# Fitting an antibody to a mixed surface on a CBS domain protein

A surface that mixes charged and nonpolar side chains makes competing demands on a binder. Covering nonpolar groups is favorable, but covering their charged neighbors strips away water, a cost that hydrogen bonds or salt bridges must repay. An antibody Fv faced this problem on its target, a CBS domain protein from Pseudonocardiaceae. The structures and binding effects described here were computed, so they are plausible estimates rather than measurements.

Target sequence: MSPTSTPSAAATTAVREVVDRNLATVEPDATLQDVAEELALDEIGVVVVQHGHEPIGLISERDLVTVLASGGDLETQATDLMTVDLVTAGEDTSVADVGRLMVDARVRHVLVRGPGERDDPDNGPVTGIVSMRDVVRFLLDDLG

Starting Fv: VH: EVTLKESGPALVKPTQTLTLTCTFSGFSASNSGTLLGWIRQPPGKALEWLANIIGKDLKFYNPSLKNRLTISKDTSKNQVVLTMTNMDPVDTATYYCARSKYSSFAVWGQGTMVTVSS VL: DIQMTQSPSSLSASVGDRVTITCLASEDIDYKLAWYQQKPGKAPKLLIYAADNLESGVPSRFSGSGSGTDYTLTISSLQPEDFATYYCQQSKTSRFTFGGGTKVEIK

Structure prediction before any mutation:
Amino acid sequence: MSPTSTPSAAATTAVREVVDRNLATVEPDATLQDVAEELALDEIGVVVVQHGHEPIGLISERDLVTVLASGGDLETQATDLMTVDLVTAGEDTSVADVGRLMVDARVRHVLVRGPGERDDPDNGPVTGIVSMRDVVRFLLDDLG
Amino acid sequence: EVTLKESGPALVKPTQTLTLTCTFSGFSASNSGTLLGWIRQPPGKALEWLANIIGKDLKFYNPSLKNRLTISKDTSKNQVVLTMTNMDPVDTATYYCARSKYSSFAVWGQGTMVTVSS
Amino acid sequence: DIQMTQSPSSLSASVGDRVTITCLASEDIDYKLAWYQQKPGKAPKLLIYAADNLESGVPSRFSGSGSGTDYTLTISSLQPEDFATYYCQQSKTSRFTFGGGTKVEIK
């Protein structure tokens, strides 16, 4: 594959073009049972824990399996299980930069935020989620 | 640029309540996704995590200290406050506040030394 | 809660040596591990996040590796400024835990 000086579509396309706006969510007092029920209904393989309307954590199918394998039970609370300090990107972030972020942070999902307030630009509302699968699908479609 | 500064008393008597303030800049206290934490280090000893506050009001505490700790955020002043009750000489330590990135404390304050003695 | 056991508690090494520090978690922490460097009188400094990602500005002689319960910090060629204490920290749960620290001293 020869190198090219022309920017790839991934480098020039904003993540808002590939974002999934349908978030599977639970409240912080949700149990592992509630999380499992939400995971069974979505294709993304991750549930967002929301406090009010703000995402505070993620729980994946892998997390669920790990807790059950370690002797955890279905009454475990979502806040005890979730990954905190979420990885987010703005809607104008390129698909390539989101892919890089996923690799660097070792995450398969990135939450996408709309524009924030003037004094807190990173505090915009979450407008969706993008998966590594979505990034890969974009790259494959661009090749065809 | 994100910065953090701890403030509070240098000397506390046993049984008193310690109140420490972390004043931060470079981001808003109203940022709902931000994780801020408190960590202490007794002289010559290991780091010990005390508490986190995530976003608006989600709080987690070190289980061994849970009945003694309160963390809160004052959005009007860009401050996080830690209160620790019933201080004892074993609580003598440097106290740090820190901001997390990817669940790792990427930015730390300089720390404030608190001595507990009569 | 999750216990983090660091080893060794101290080591002596010369400039140029390869130094390896290990951190053992009491249960699978799924790469949710950070490494910190701390010099006397200073706040800790983040070196590595998510087990193997180098924080911005950290020299490439530092690297992280591991999975599951076993994690390693490696300094490929020790420099004079690397004599410090190193800590690991898990974030698998919402209640973080630090290791006991490893002091790296000049031989």

Antibody residues are marked HC (heavy chain) or LC (light chain), and numbering is sequential along each chain. Each variant was made from, and compared with, the best design so far, called the reference.

## The heavy chain around target Asp85

The mutation HC Leu35Tyr weakened predicted binding. The leucine, in CDR-H1, had rested against target Asp85, which also formed hydrogen bonds with CDR-H3. The variant could not be placed reliably on the target, so its contacts were unknown. A rigid phenol ring may have been too bulky beside this polar network.

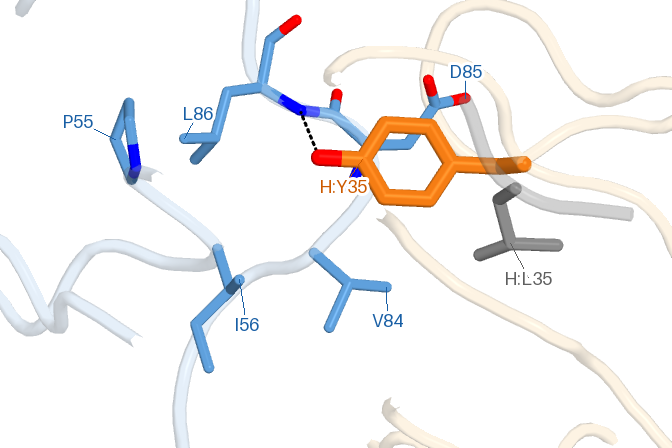
HC Leu35Tyr is shown with the old side chain in gray, the new one in orange, and target residues including Val84 and Asp85 in blue. Throughout, dashed lines are the polar contacts of just the one model drawn; the text goes by what most predictions agree on, which may be fewer bonds.

With HC Tyr102Arg, predicted affinity was also lower. This CDR-H3 tyrosine had bonded to target Asp85 through its backbone while lying against target Val87, Leu101 and Ala105. Again, no trustworthy complex emerged. Despite the nearby acid, the side chain's partners were nonpolar and probably suited a ring better than a charged guanidinium group. Neither mutation was kept.

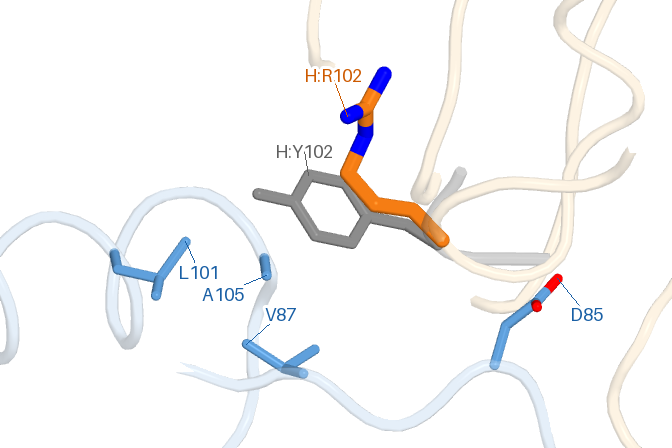
HC Tyr102Arg is shown with target Asp85, Val87, Leu101 and Ala105.

## The CDR-H1 and CDR-L2 contacts

HC Ser28Asp left predicted binding essentially unchanged. The serine had only grazed target Asp120, and the aspartate only grazed target Asn123. Elsewhere, LC Asp30 gained a salt bridge with target Arg62, while hydrogen bonds from HC Asn31 to target Asp120 and from the HC Tyr102 backbone to target Asp85 disappeared. These changes may have offset one another.

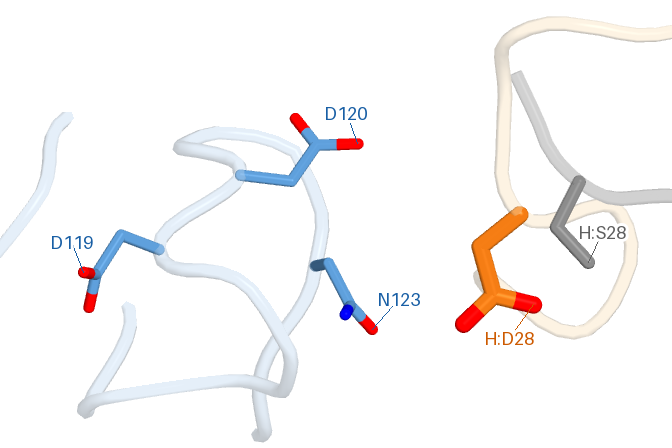
HC Ser28Asp is shown with target Asp119, Asp120 and Asn123.

The LC Ala50Gln variant roughly matched the reference in predicted affinity. Alanine had sat against target Ala105, whereas glutamine merely brushed target Ala105 and Arg106. HC Tyr102 lost its packing with target Leu101, LC Asn53 its packing with target Asp104, and HC Asn31 its bond to target Asp120. The longer, neutral side chain seemed tolerated but unproductive.

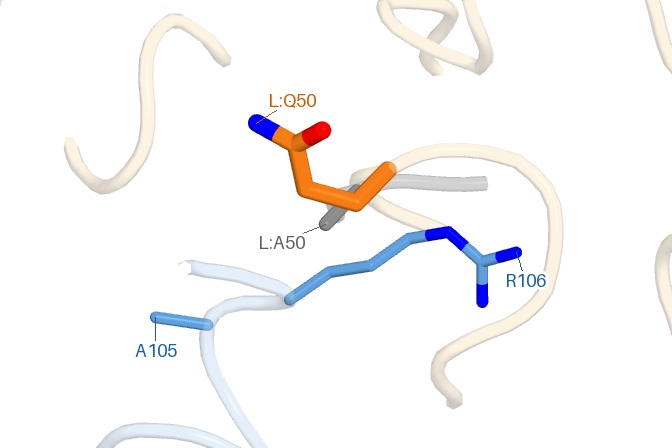
LC Ala50Gln appears beside target Ala105 and Arg106.

HC Ser28His made no appreciable difference to predicted binding. The imidazole lay against target Asp120, which serine had scarcely reached, but HC Asn31 lost its hydrogen bond to that residue. Together with the aspartate variant, this suggested that HC position 28 contributed little.

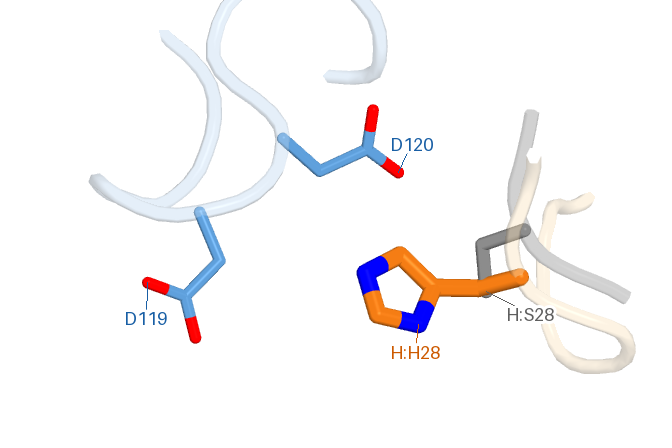
HC Ser28His is drawn with target Asp119 and Asp120.

After HC Ser30Arg, predicted affinity stayed level. A glancing contact with target Asn123 became a hydrogen bond, and HC Phe60 lost its contact with target Thr79. The new bond used the arginine's backbone, and its charged side chain formed no salt bridge, which may explain the lack of benefit.

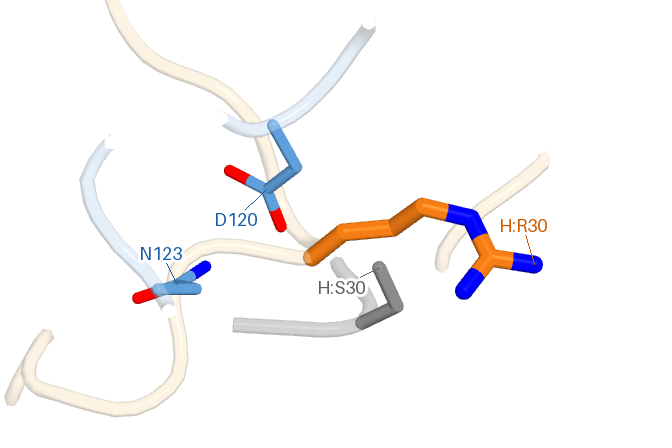
HC Ser30Arg is shown with target Asp120 and Asn123.

HC Asn31Gly likewise left predicted binding about the same. Asparagine had hydrogen-bonded to target Asp120 and leaned on target Asn123, while glycine hardly met either. The bond was presumably worth little, as is common where water can replace a polar partner.

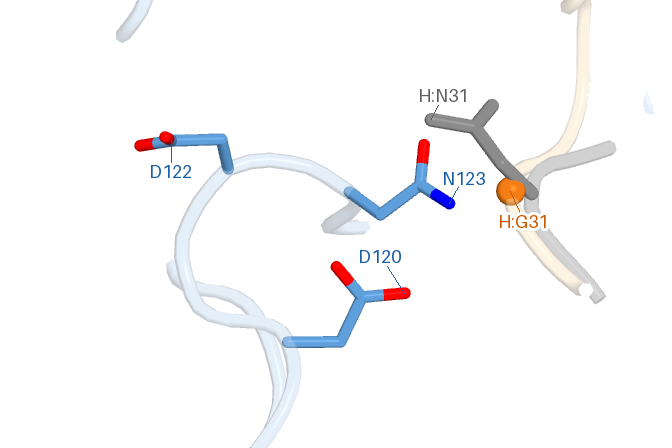
HC Asn31Gly appears with target Asp120, Asp122 and Asn123.

LC Ala50Asp lowered predicted affinity. What replaced the alanine's contact with target Ala105 was unclear, because the modelled complex was unreliable. Since the larger glutamine had been tolerated, charge was a likelier cause than size. Although target Arg106 lay close, it already paired with LC Asp52, and another carboxylate may have been repelled by that aspartate or by target Asp104. The starting Fv remained the reference.

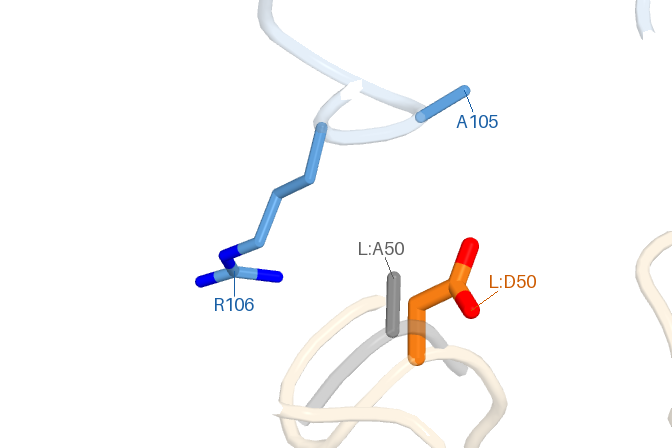
LC Ala50Asp is drawn beside target Ala105 and Arg106.

## The surface beneath CDR-H2 and CDR-L3

HC Leu58Phe made predicted binding much stronger. Leucine had engaged only target Ile56, but the phenyl ring also reached target Pro28, His51 and Thr79. Its broad, flat face apparently covered a patch too wide for leucine. The gain came despite lost contacts from HC Leu35 and HC Ser100 to target Asp85, and from HC Asn31 to target Asp120. This variant became the reference.

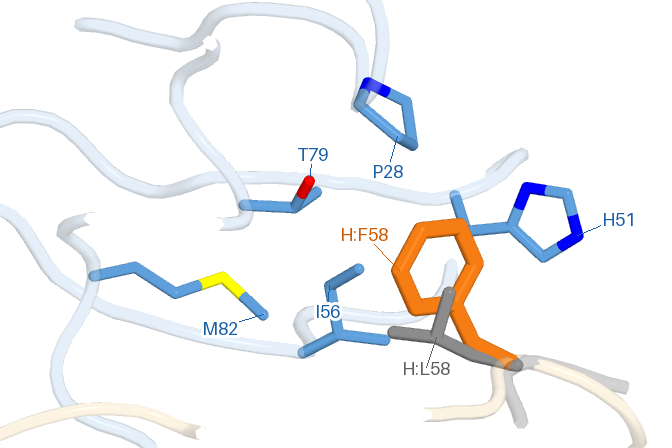
HC Leu58Phe is shown among target Pro28, His51, Ile56, Thr79 and Met82.

With LC Phe96Trp, predicted affinity was higher, and the mutation was retained. Both rings rested on target Val84, though the larger indole may have fitted more closely. HC Leu35 and HC Ser100 regained their contacts with target Asp85, and HC Phe60 reached target Val84. Meanwhile, HC Leu35 drew away from target Val84, HC Ile54 left target Ile56, and the HC Ser32 backbone lost a bond to target Arg113. The benefit could therefore also have come from a resettling of the interface.

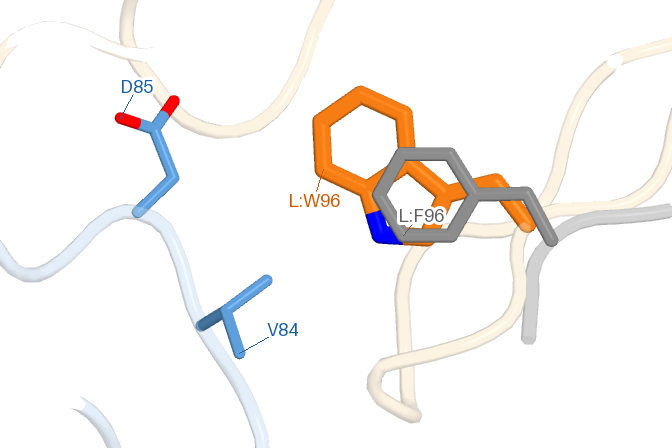
LC Phe96Trp appears with target Val84 and Asp85.

HC Phe60Ile strengthened predicted binding and joined the reference. Phenylalanine had lain against target Met82 and Val84, while isoleucine only skimmed the latter, so the residue's own contacts did not explain the gain. Nearby, HC Leu35 returned to target Val84, HC Ile54 returned to target Ile56, and HC Asp57 formed a hydrogen bond with target His51. Removing bulk may have let these neighbors settle closer.

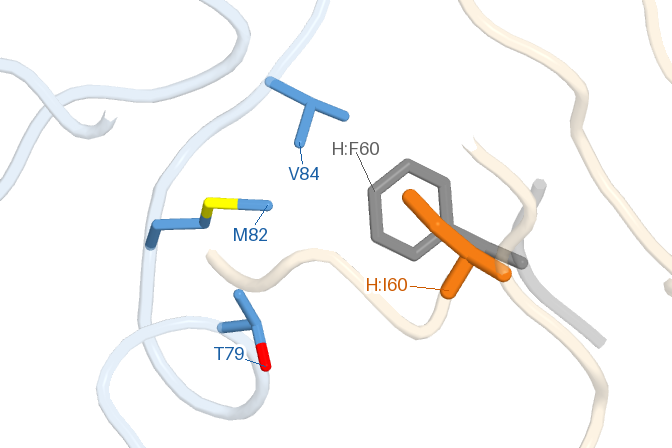
HC Phe60Ile is drawn with target Thr79, Met82 and Val84.

For LC Thr93Val, predicted affinity was little changed, and threonine was kept. The two similarly shaped side chains both contacted target Leu81. Exchanging a hydroxyl for a methyl group seemed to matter little there.

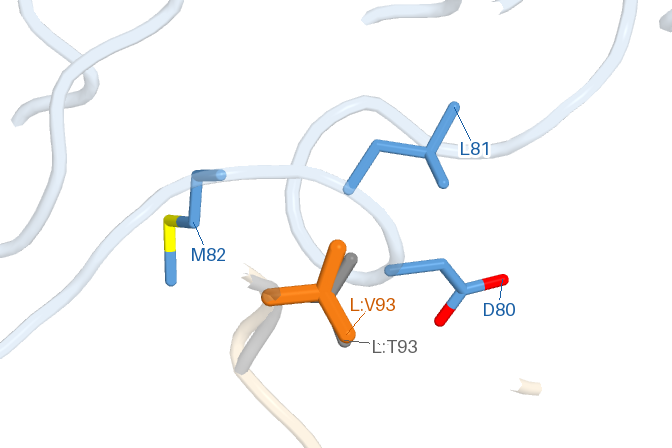
LC Thr93Val is shown beside target Asp80, Leu81 and Met82.

The reversion HC Phe58Leu gave weaker predicted binding and was discarded. Leucine held on to target Ile56 but gave up the ring's contacts with target Pro28, His51, Thr79 and Met82. The neighboring contacts gained with HC Phe60Ile also vanished, although LC Glu27 now met target Thr66. The ring thus appeared to remain important in its altered surroundings.

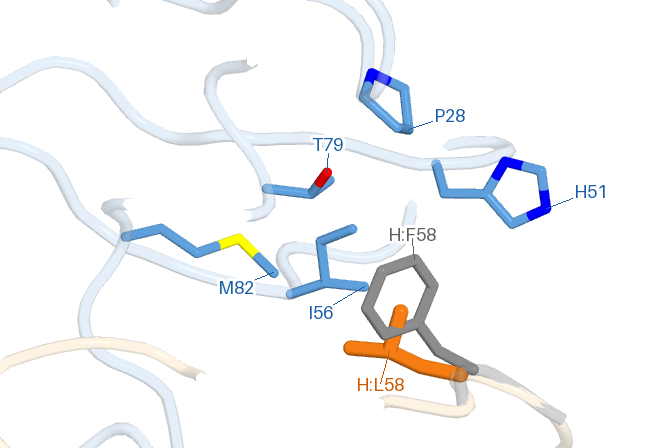
HC Phe58Leu appears among target Pro28, His51, Ile56, Thr79 and Met82.

HC Phe58Tyr had no clear effect on predicted affinity. Tyrosine preserved the contacts with target Pro28, His51, Ile56 and Met82, losing only that with target Thr79. The comparison with leucine suggested that the aromatic ring was the useful feature, and that the hydroxyl added nothing. Phenylalanine stayed.

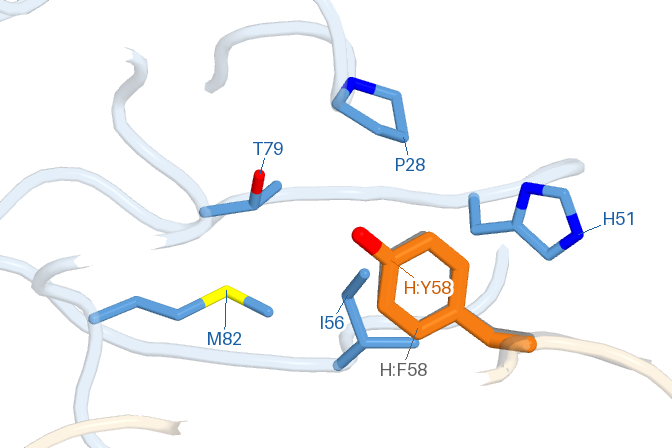
HC Phe58Tyr is drawn with target Pro28, His51, Ile56, Thr79 and Met82.

## CDR-H1 beside target Glu54

With HC Ser32Tyr, predicted binding was comparable to that of the reference, and the mutation was not adopted. Serine's hydrogen bonds to target Glu54, Arg113 and Asn123 were lost, while packing against target Glu54 and a backbone bond to target Asn123 survived. As at HC position 31, side-chain hydrogen bonds seemed dispensable.

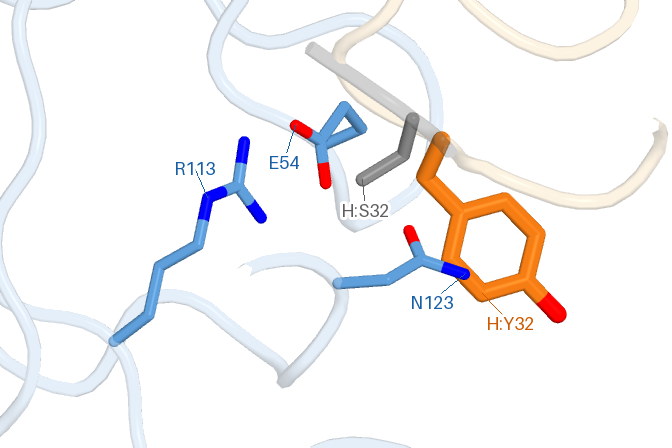
HC Ser32Tyr is shown with target Glu54, Arg113 and Asn123.

## The interface as a whole

The best design combined HC Leu58Phe/Phe60Ile with LC Phe96Trp. Its predicted binding was much stronger than that of the starting Fv, and its interface was modelled with confidence.

Final Fv: VH: EVTLKESGPALVKPTQTLTLTCTFSGFSASNSGTLLGWIRQPPGKALEWLANIIGKDFKIYNPSLKNRLTISKDTSKNQVVLTMTNMDPVDTATYYCARSKYSSFAVWGQGTMVTVSS VL: DIQMTQSPSSLSASVGDRVTITCLASEDIDYKLAWYQQKPGKAPKLLIYAADNLESGVPSRFSGSGSGTDYTLTISSLQPEDFATYYCQQSKTSRWTFGGGTKVEIK

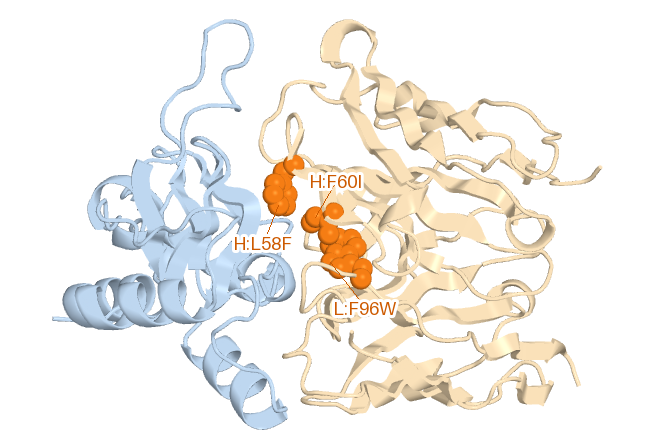
The final complex is shown with the target in pale blue, the antibody in pale orange, and the mutated side chains as orange spheres.

The predictions favored well-fitted nonpolar packing: phenylalanine or tyrosine at HC 58 on the patch around target Ile56, tryptophan at LC 96 on target Val84, and isoleucine rather than phenylalanine at HC 60. They also favored keeping HC Leu35 beside the CDR-H3 hydrogen bonds to target Asp85, HC Tyr102 against its nonpolar partners, and an uncharged residue at LC 50. Light-chain salt bridges to target Arg62, Asp63, Asp80, Arg106 and Arg108 accompanied this packing, although no variant tested them directly.

Changes at HC 28, 30, 31 and 32 brought no predicted gain. The substitutions to avoid, by these predictions, were a bulky ring at HC 35, a positive charge at HC 102, a carboxylate at LC 50, and loss of the aromatic ring at HC 58.